The target is an ASCH domain-containing protein from an unclassified Streptomyces, possibly a single domain of it.

Target sequence: MDSTTQTLYFHPAYLDAVRSGRKTTTVRFRDPVEPGPVRMVFESDDEVVLSGAVTGTTSRAVAELTDADAVADGFRDLAELQDRLRFHYPDIAPTDEVTVVHFRLTD

Starting binder sequence: QDFVELVISLVERNKRFRKVLSKRENRRRFVRILRRARREGLSDQETLERLLDLFLEIFKPDEADRFRIVYRHYRGQPREAIVGIVNIFAQ

A model of the two together, with the target as the first chain:
């Protein structure tokens, strides 16, 4: 019937990090994501699409994120990850639960 | 915080929602839903459902599919649902 392939949307600034393998996770707030094949879309108008798969998810509070989480997300350290979370999710608080989505490219 | 104010805040800060709602007809329908919600005192859940009906029509099918997943996950939690619907677009 219809396609069951999930679509994940990324800010275009992360394209190089995803392609290079520096970014292997994405931290999401109130955006439930399931394991399995995904289309990874980096721009809505001039669509750049990569093929990948969500390999797993883990949940933790923002306050529980670590430098290792930040590096996997393509950032230098936790402070940079926290700044980018606040950029993407302005209302996010340290006690809010986020999902660390693990993915890999399949193309 | 007022639900209508929350919705406006989320949409105005989101590049994808701003682009879709920049089309005149889409914006007029969006504003009409919010005005009706305030004028008639619609519940947050009723307002969300009218917004979702609009969004399912005016966004791409794959985007609409993600909206449905978020809506079902946050069933009965309209504030969490609208946040999640906008948050599928990591901006």
């Amino acid at each position: 019937m219809d396609s069951t392939t999930q679509t994940l949307y990324f800010h275009p600034a992360y394209l190089d990090a995803v392609r290079s393998g520096r970014k292997t996770t994405t931290v999401r707030f109130r955006d439930p994501v399931e394991p399995g094949p995904v289309r990874m879309v980096f721009e809505s108008d001039d669509e750049v699409v990569l093929s990948g798969a969500v390999t797993g998810t883990t949940s933790r509070a923002v306050a529980e994120l670590t430098d290792a989480d930040a590096v996997a997300d393509g950032f230098r350290d936790l402070a940079e990850l926290q700044d980018r979370l606040r950029f993407h999710y302005p209302d996010i608080a340290p006690t809010d639960e986020v999902t660390v989505v693990h993915f890999r490219l399949t193309d | 915080q007022d639900f209508v104010e929350l919705v406006i805040s989320l949409v105005e800060r989101n590049k994808r929602f701003r682009k879709v709602l920049s089309k005149r007809e889409n914006r007029r329908r969006f504003v009409r839903i919010l005005r009706r919600a305030r004028r008639e005192g619609l519940s947050d859940q009723e307002t969300l459902e009218r917004l979702l009906d609009l969004f399912l029509e005016i966004f791409k099918p794959d985007e609409a599919d993600r909206f449905r997943i978020v809506y079902r996950h946050y069933r009965g939690q309209p504030r969490e649902a609208i946040v999640g619907i906008v948050n599928i677009f990591a901006q």

All structures and effects on binding described here are computed predictions, not measurements.

What does E63Q + R66K do to the starting binder, our first reference? Both positions lie in the binder's fifth helix. E63 contacts target Y9, while R66 forms a salt bridge with target D31 and hydrogen bonds to the backbone of T7 and P32.

Result: The mutant ranks better and becomes the reference. Q63 still lies against Y9, and K66 keeps the T7 and D31 links. Removing an acid near the target's acidic residues may help, but neither mutation is isolated.

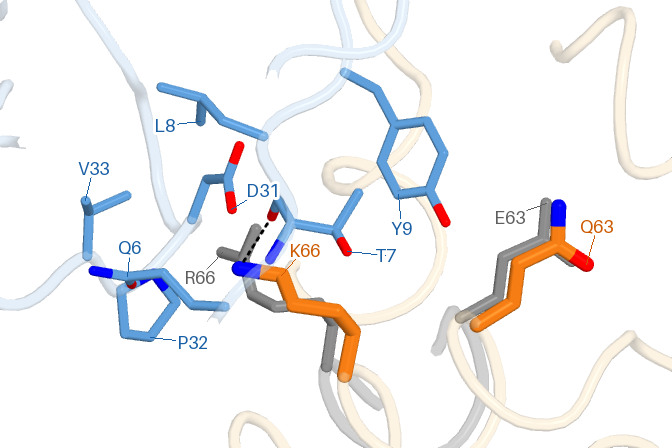
E63Q + R66K near target T7, Y9, D31 and P32, with old side chains gray, new ones orange and target residues blue. In every panel, a dashed line is a polar contact in that particular model; the discussion ignores those that don't recur across predictions.

How does I58V + A90Y fare? Binder I58 has no lasting target contact. A90, in the binder's tail, touches target Y89 and bonds through its backbone to H88.

Result: It comes out ahead in the prediction, and both mutations are kept. Y90 nestles among target Y9, F10, Y14, R28, H88 and Y89, and hydrogen bonds to the V27 backbone. Filling this aromatic pocket probably explains the gain, though I58V may contribute.

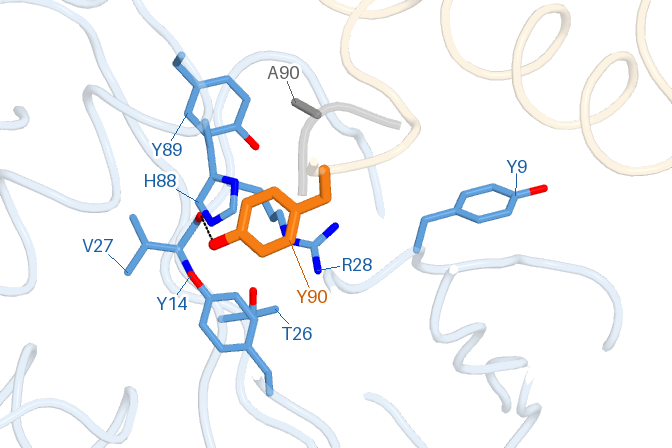
A90Y among target Y9, Y14, R28, H88 and Y89.

What about Q91F? The binder's terminal glutamine only grazes target H11, E43, F87 and H88.

Result: This is a poorer predicted binder. F91 rests on H11, but binder F89 leaves target Y9, so the added ring may unsettle the tail.

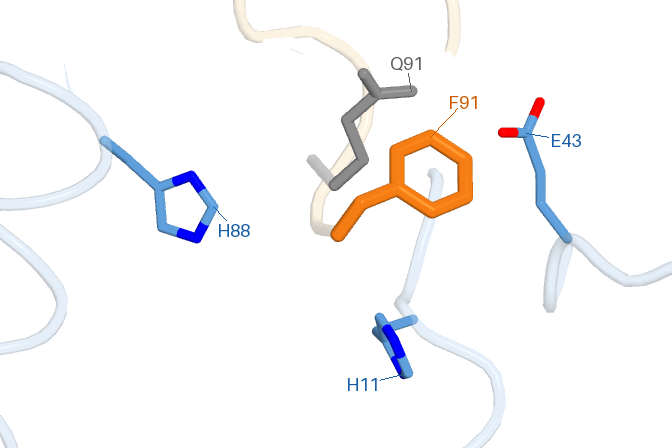
Q91F beside target H11, E43 and H88.

What happens with Y74D + E80D? Binder Y74 and E80, in the fifth and sixth helices, both lean on target R30.

Result: The mutant ranks far worse, with no reliable placement on the target. Although acids complement arginine, these short ones may lack the reach and surface to cover it.

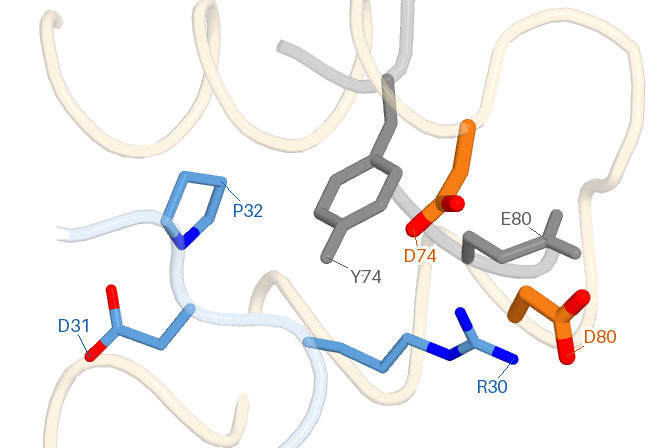
Y74D + E80D near target R30, D31 and P32.

How does K66P + Y90Q compare? Binder K66 contacts target T7, Y9 and D31, and Y90 fills the aromatic pocket.

Result: It falls far behind in the prediction, and its binding position is uncertain. Proline removes a charge and can distort a helix, while glutamine gives up the ring. Either could be responsible.

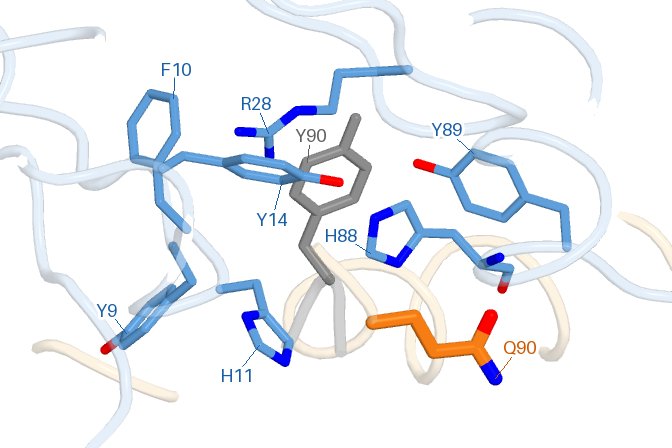
Y90Q among target Y9, F10, Y14, R28 and H88.

What is the effect of E80D + F89W? In the binder's sixth helix, E80 touches target R30 and F89 touches target Y9.

Result: The pair is predicted to be harmful. D80 gains a salt bridge with R30 and W89 a hydrogen bond to E43, but binder Y90 loses target F10 and V27. The larger ring may shift its neighbor. Since D80 still permits docking here, Y74D looks the likelier culprit in Y74D + E80D.

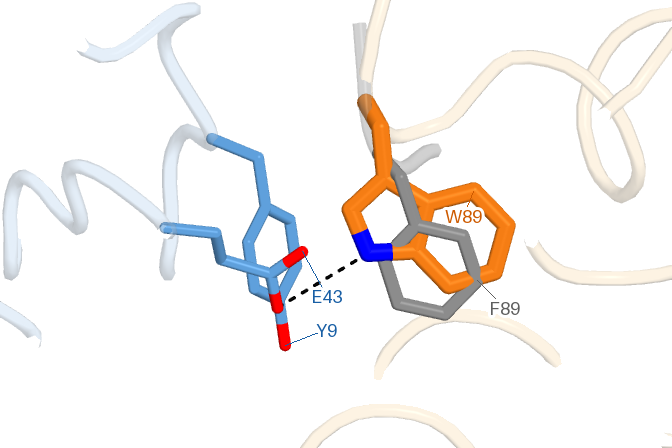
F89W beside target Y9 and E43.

What does R16K + F89L do? R16, in the binder's second helix, forms a salt bridge with target E43, and F89 lies against target Y9.

Result: The mutant ranks worse. K16 preserves the bridge, but L89 loses Y9 and binder Y90 loses its bond to target V27. Leucine may be a poor substitute for ring-to-ring packing.

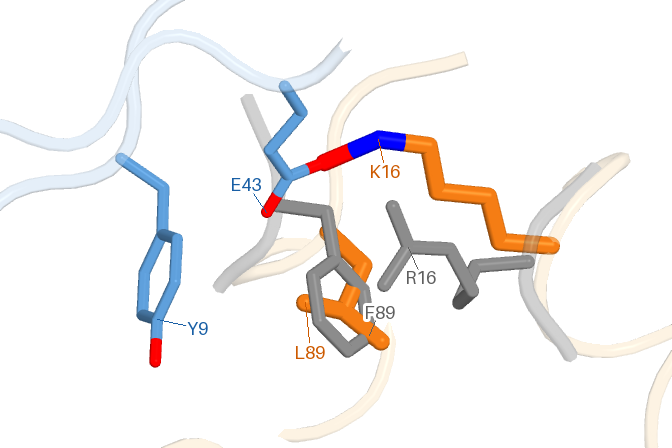
R16K + F89L near target Y9 and E43.

And K66R, which restores the original residue? Binder K66 contacts the target's Y9, D31 and T7 backbone.

Result: This better predicted binder becomes the reference. R66 keeps T7 and D31, touches Q6 and regains the P32 backbone bond, while binder Q63 hydrogen bonds to target Y9. Arginine's branched tip probably spans the target's strand and loop better than lysine. This suggests that E63Q drove the first gain.

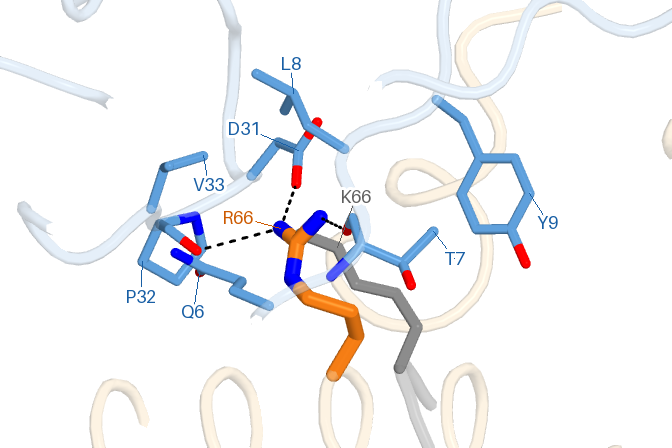
K66R among target Q6, T7, D31 and P32.

How does H73K fare? H73, in the binder's fifth helix, rests on target P32.

Result: The mutant comes out behind in the prediction. K73 still touches P32, but binder Y74 no longer does. A flat ring may suit proline better than a flexible chain.

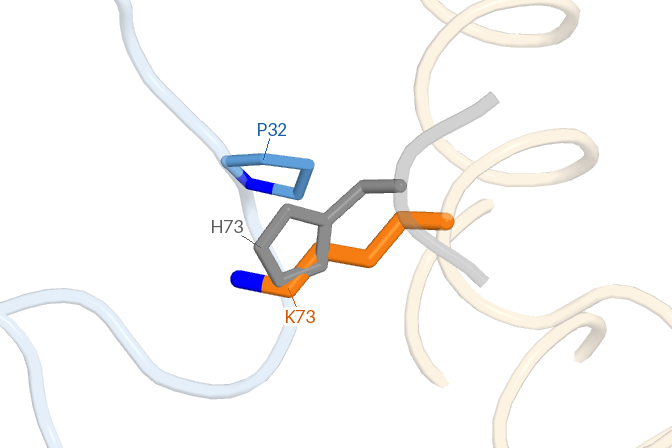
H73K beside target P32.

What happens with H73R + G84Y + F89W? Binder H73 meets target P32, G84 in the sixth helix just brushes R30, and F89 meets Y9.

Result: It ranks far worse and has no dependable docked structure. All three side chains grow, so crowding is plausible, but the blame cannot be assigned.

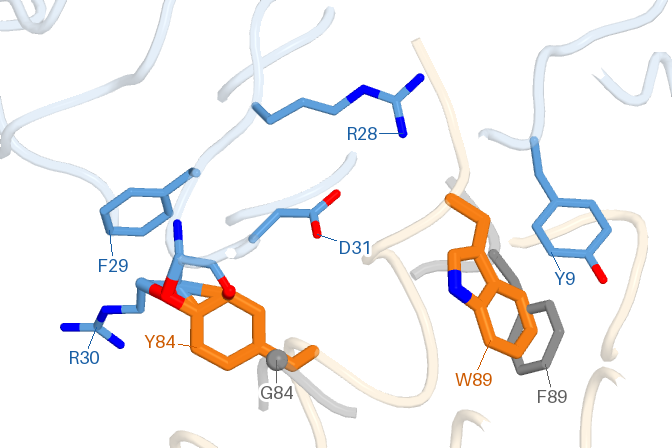
G84Y + F89W near target Y9, R28, F29, R30 and D31.

What about R16K + V70F? Binder R16 pairs with target E43, and V70, in the fifth helix, sits against target P32.

Result: The prediction puts it far behind, without a convincing pose. K16 kept its bridge in an earlier mutant, so phenylalanine crowding P32 is the stronger suspect.

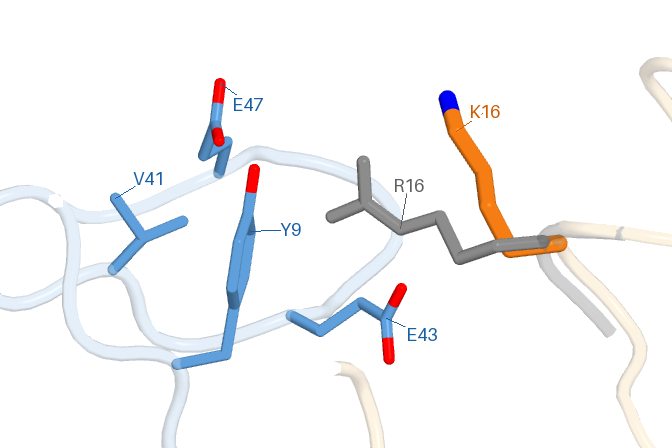
R16K, overlaid on the reference pose, near target Y9, V41, E43 and E47.

How does R66K + I69R + Y90K compare? Binder R66 links target T7, D31 and P32, nearby I69 touches Q6 and E34, and Y90 occupies the aromatic pocket.

Result: The combination is a poorer predicted binder. R69 bonds to the target's T4 backbone, but K66 loses P32. K90 loses target Y9, Y14 and Y89 and brings a positive charge close to R28. Reduced packing and repulsion may both count.

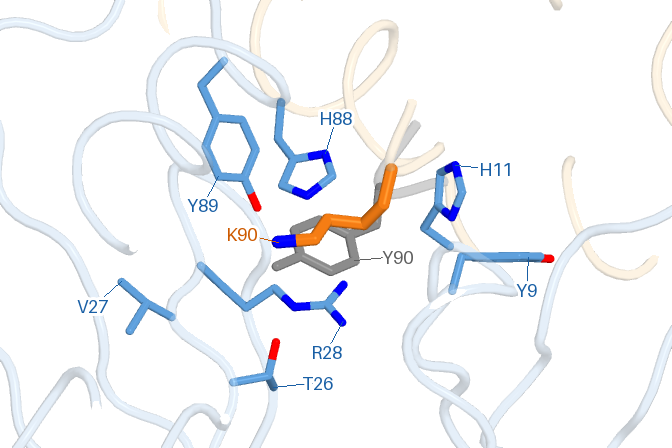
Y90K among target Y9, R28, H88 and Y89.

What is the effect of V83T? V83, in the binder's sixth helix, lies against target R30.

Result: The mutation is predicted to be harmful. T83 keeps that contact, so the contacts offer little explanation. A hydroxyl may suit the nonpolar stem of R30 less well than a methyl.

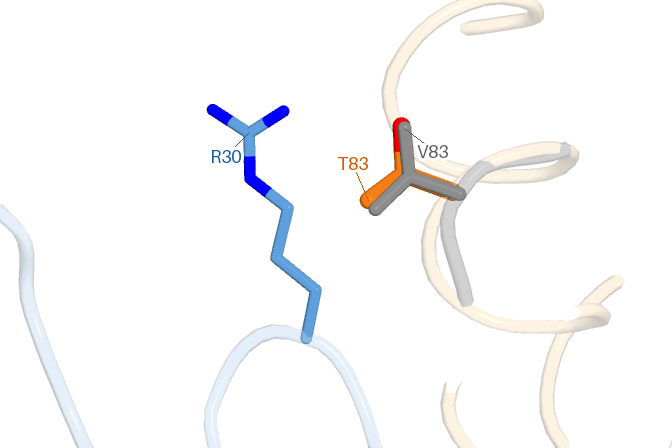
V83T beside target R30.

What does R16Y + R66F do? These binder arginines form salt bridges with target E43 and D31, respectively.

Result: The mutant ranks far worse and cannot be placed with confidence. Neither ring offers a positive charge, which probably leaves both acids unpartnered.

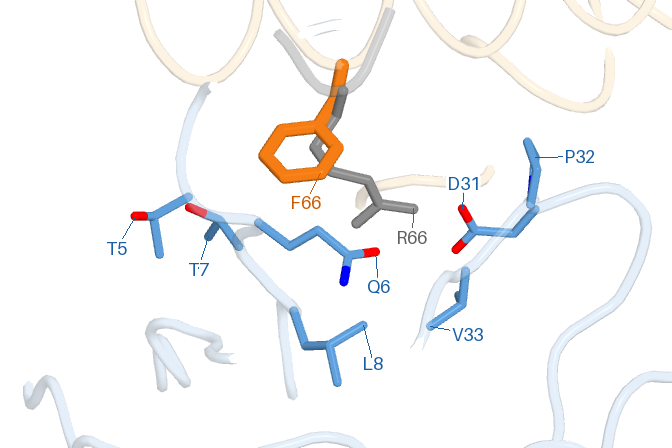
R66F near target Q6, T7, D31 and P32.

How does D62E + R75G + I88V fare? D62, in the binder's fifth helix, hydrogen bonds to target T7 and pairs with R39. R75, in a loop, has no stable target contact, and I88, in the sixth helix, skims Y9, R28 and D31.

Result: The mutant ranks better, and all three mutations enter the reference. V88 settles against Y9, E62 touches T7 without the hydrogen bond or salt bridge, and G75 stays off the target. Closer packing or a more relaxed loop might help, but the contacts give no clear cause.

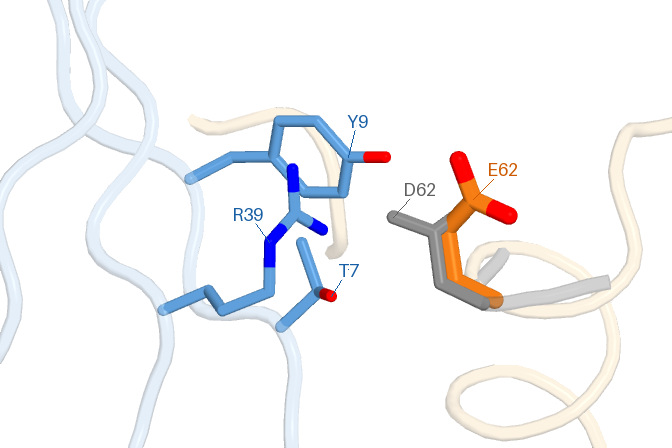
D62E near target T7, Y9 and R39.

What happens with V70A? Binder V70 sits against target P32.

Result: This is a much poorer predicted binder, although A70 still touches P32. Alanine probably leaves the space underfilled. Together with the V70F mutant, this suggests a narrow size preference.

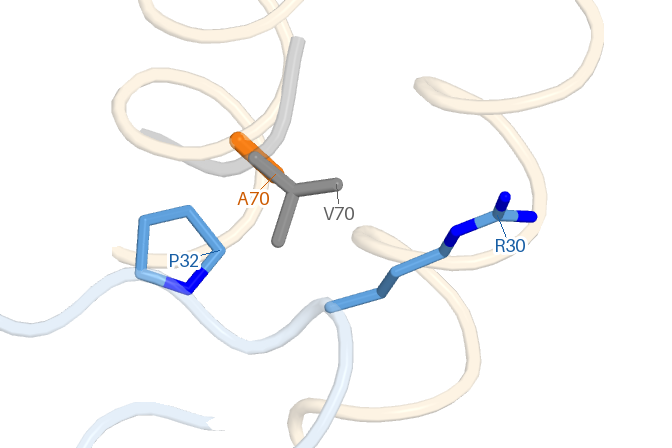
V70A near target R30 and P32.

And R16M + E62M? Binder R16 pairs with target E43, and E62 touches target T7.

Result: It comes out far behind in the prediction. M16 touches E43 without a salt bridge, M62 moves to R39, and binder Q63 and Y90 lose interactions with target Y9. Nonpolar side chains probably suit these charged surroundings poorly.

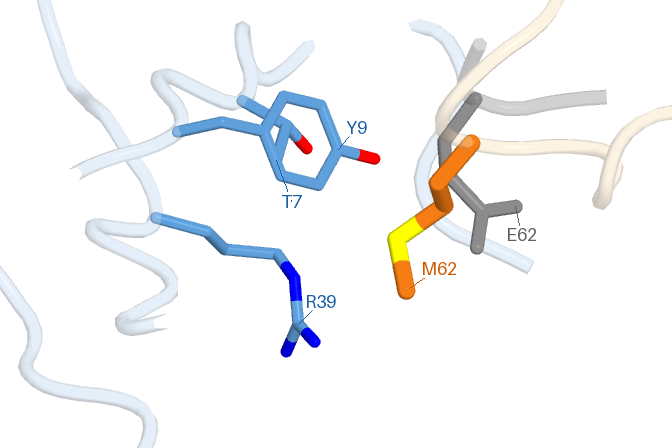
E62M near target T7, Y9 and R39.

The best design carries I58V + D62E + E63Q + R75G + I88V + A90Y. It ranks far better than the start, and its interface is predicted with confidence.

Final binder sequence: QDFVELVISLVERNKRFRKVLSKRENRRRFVRILRRARREGLSDQETLERLLDLFLEVFKPEQADRFRIVYRHYGGQPREAIVGIVNVFYQ

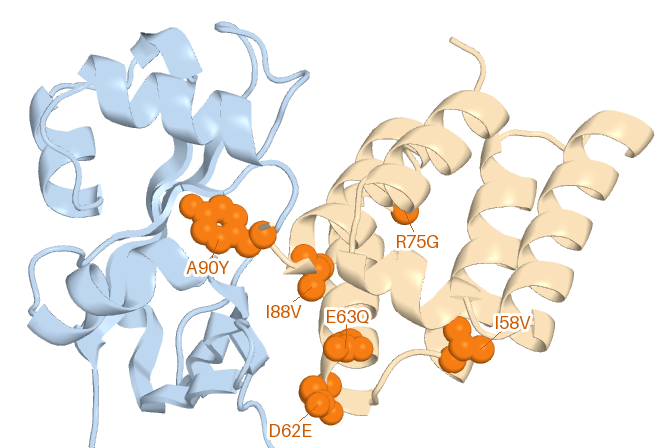
The final complex, with the target pale blue, the binder pale orange and side chains that differ from the start as orange spheres.

For this target, the predictions favor tyrosine at binder position 90, in the pocket lined by target Y9, F10, Y14, R28, H88 and Y89. Target Y9 is also covered by binder Q63, V88 and F89. Arginine is favored at binder position 66, where it reaches target D31 and the nearby backbone, and a positive residue appears useful at 16, opposite target E43. The target's R30–P32 loop seems to want closely fitted nonpolar and ring surfaces, supplied by binder V70, H73, Y74 and V83.

Single mutations argue against binder K66, A70, K73, T83 and F91. Combined mutations suggest, less firmly, avoiding a large ring at 70, an acid at 74, lysine or glutamine at 90, replacement of F89, and loss of the positive charge at 16 or 66.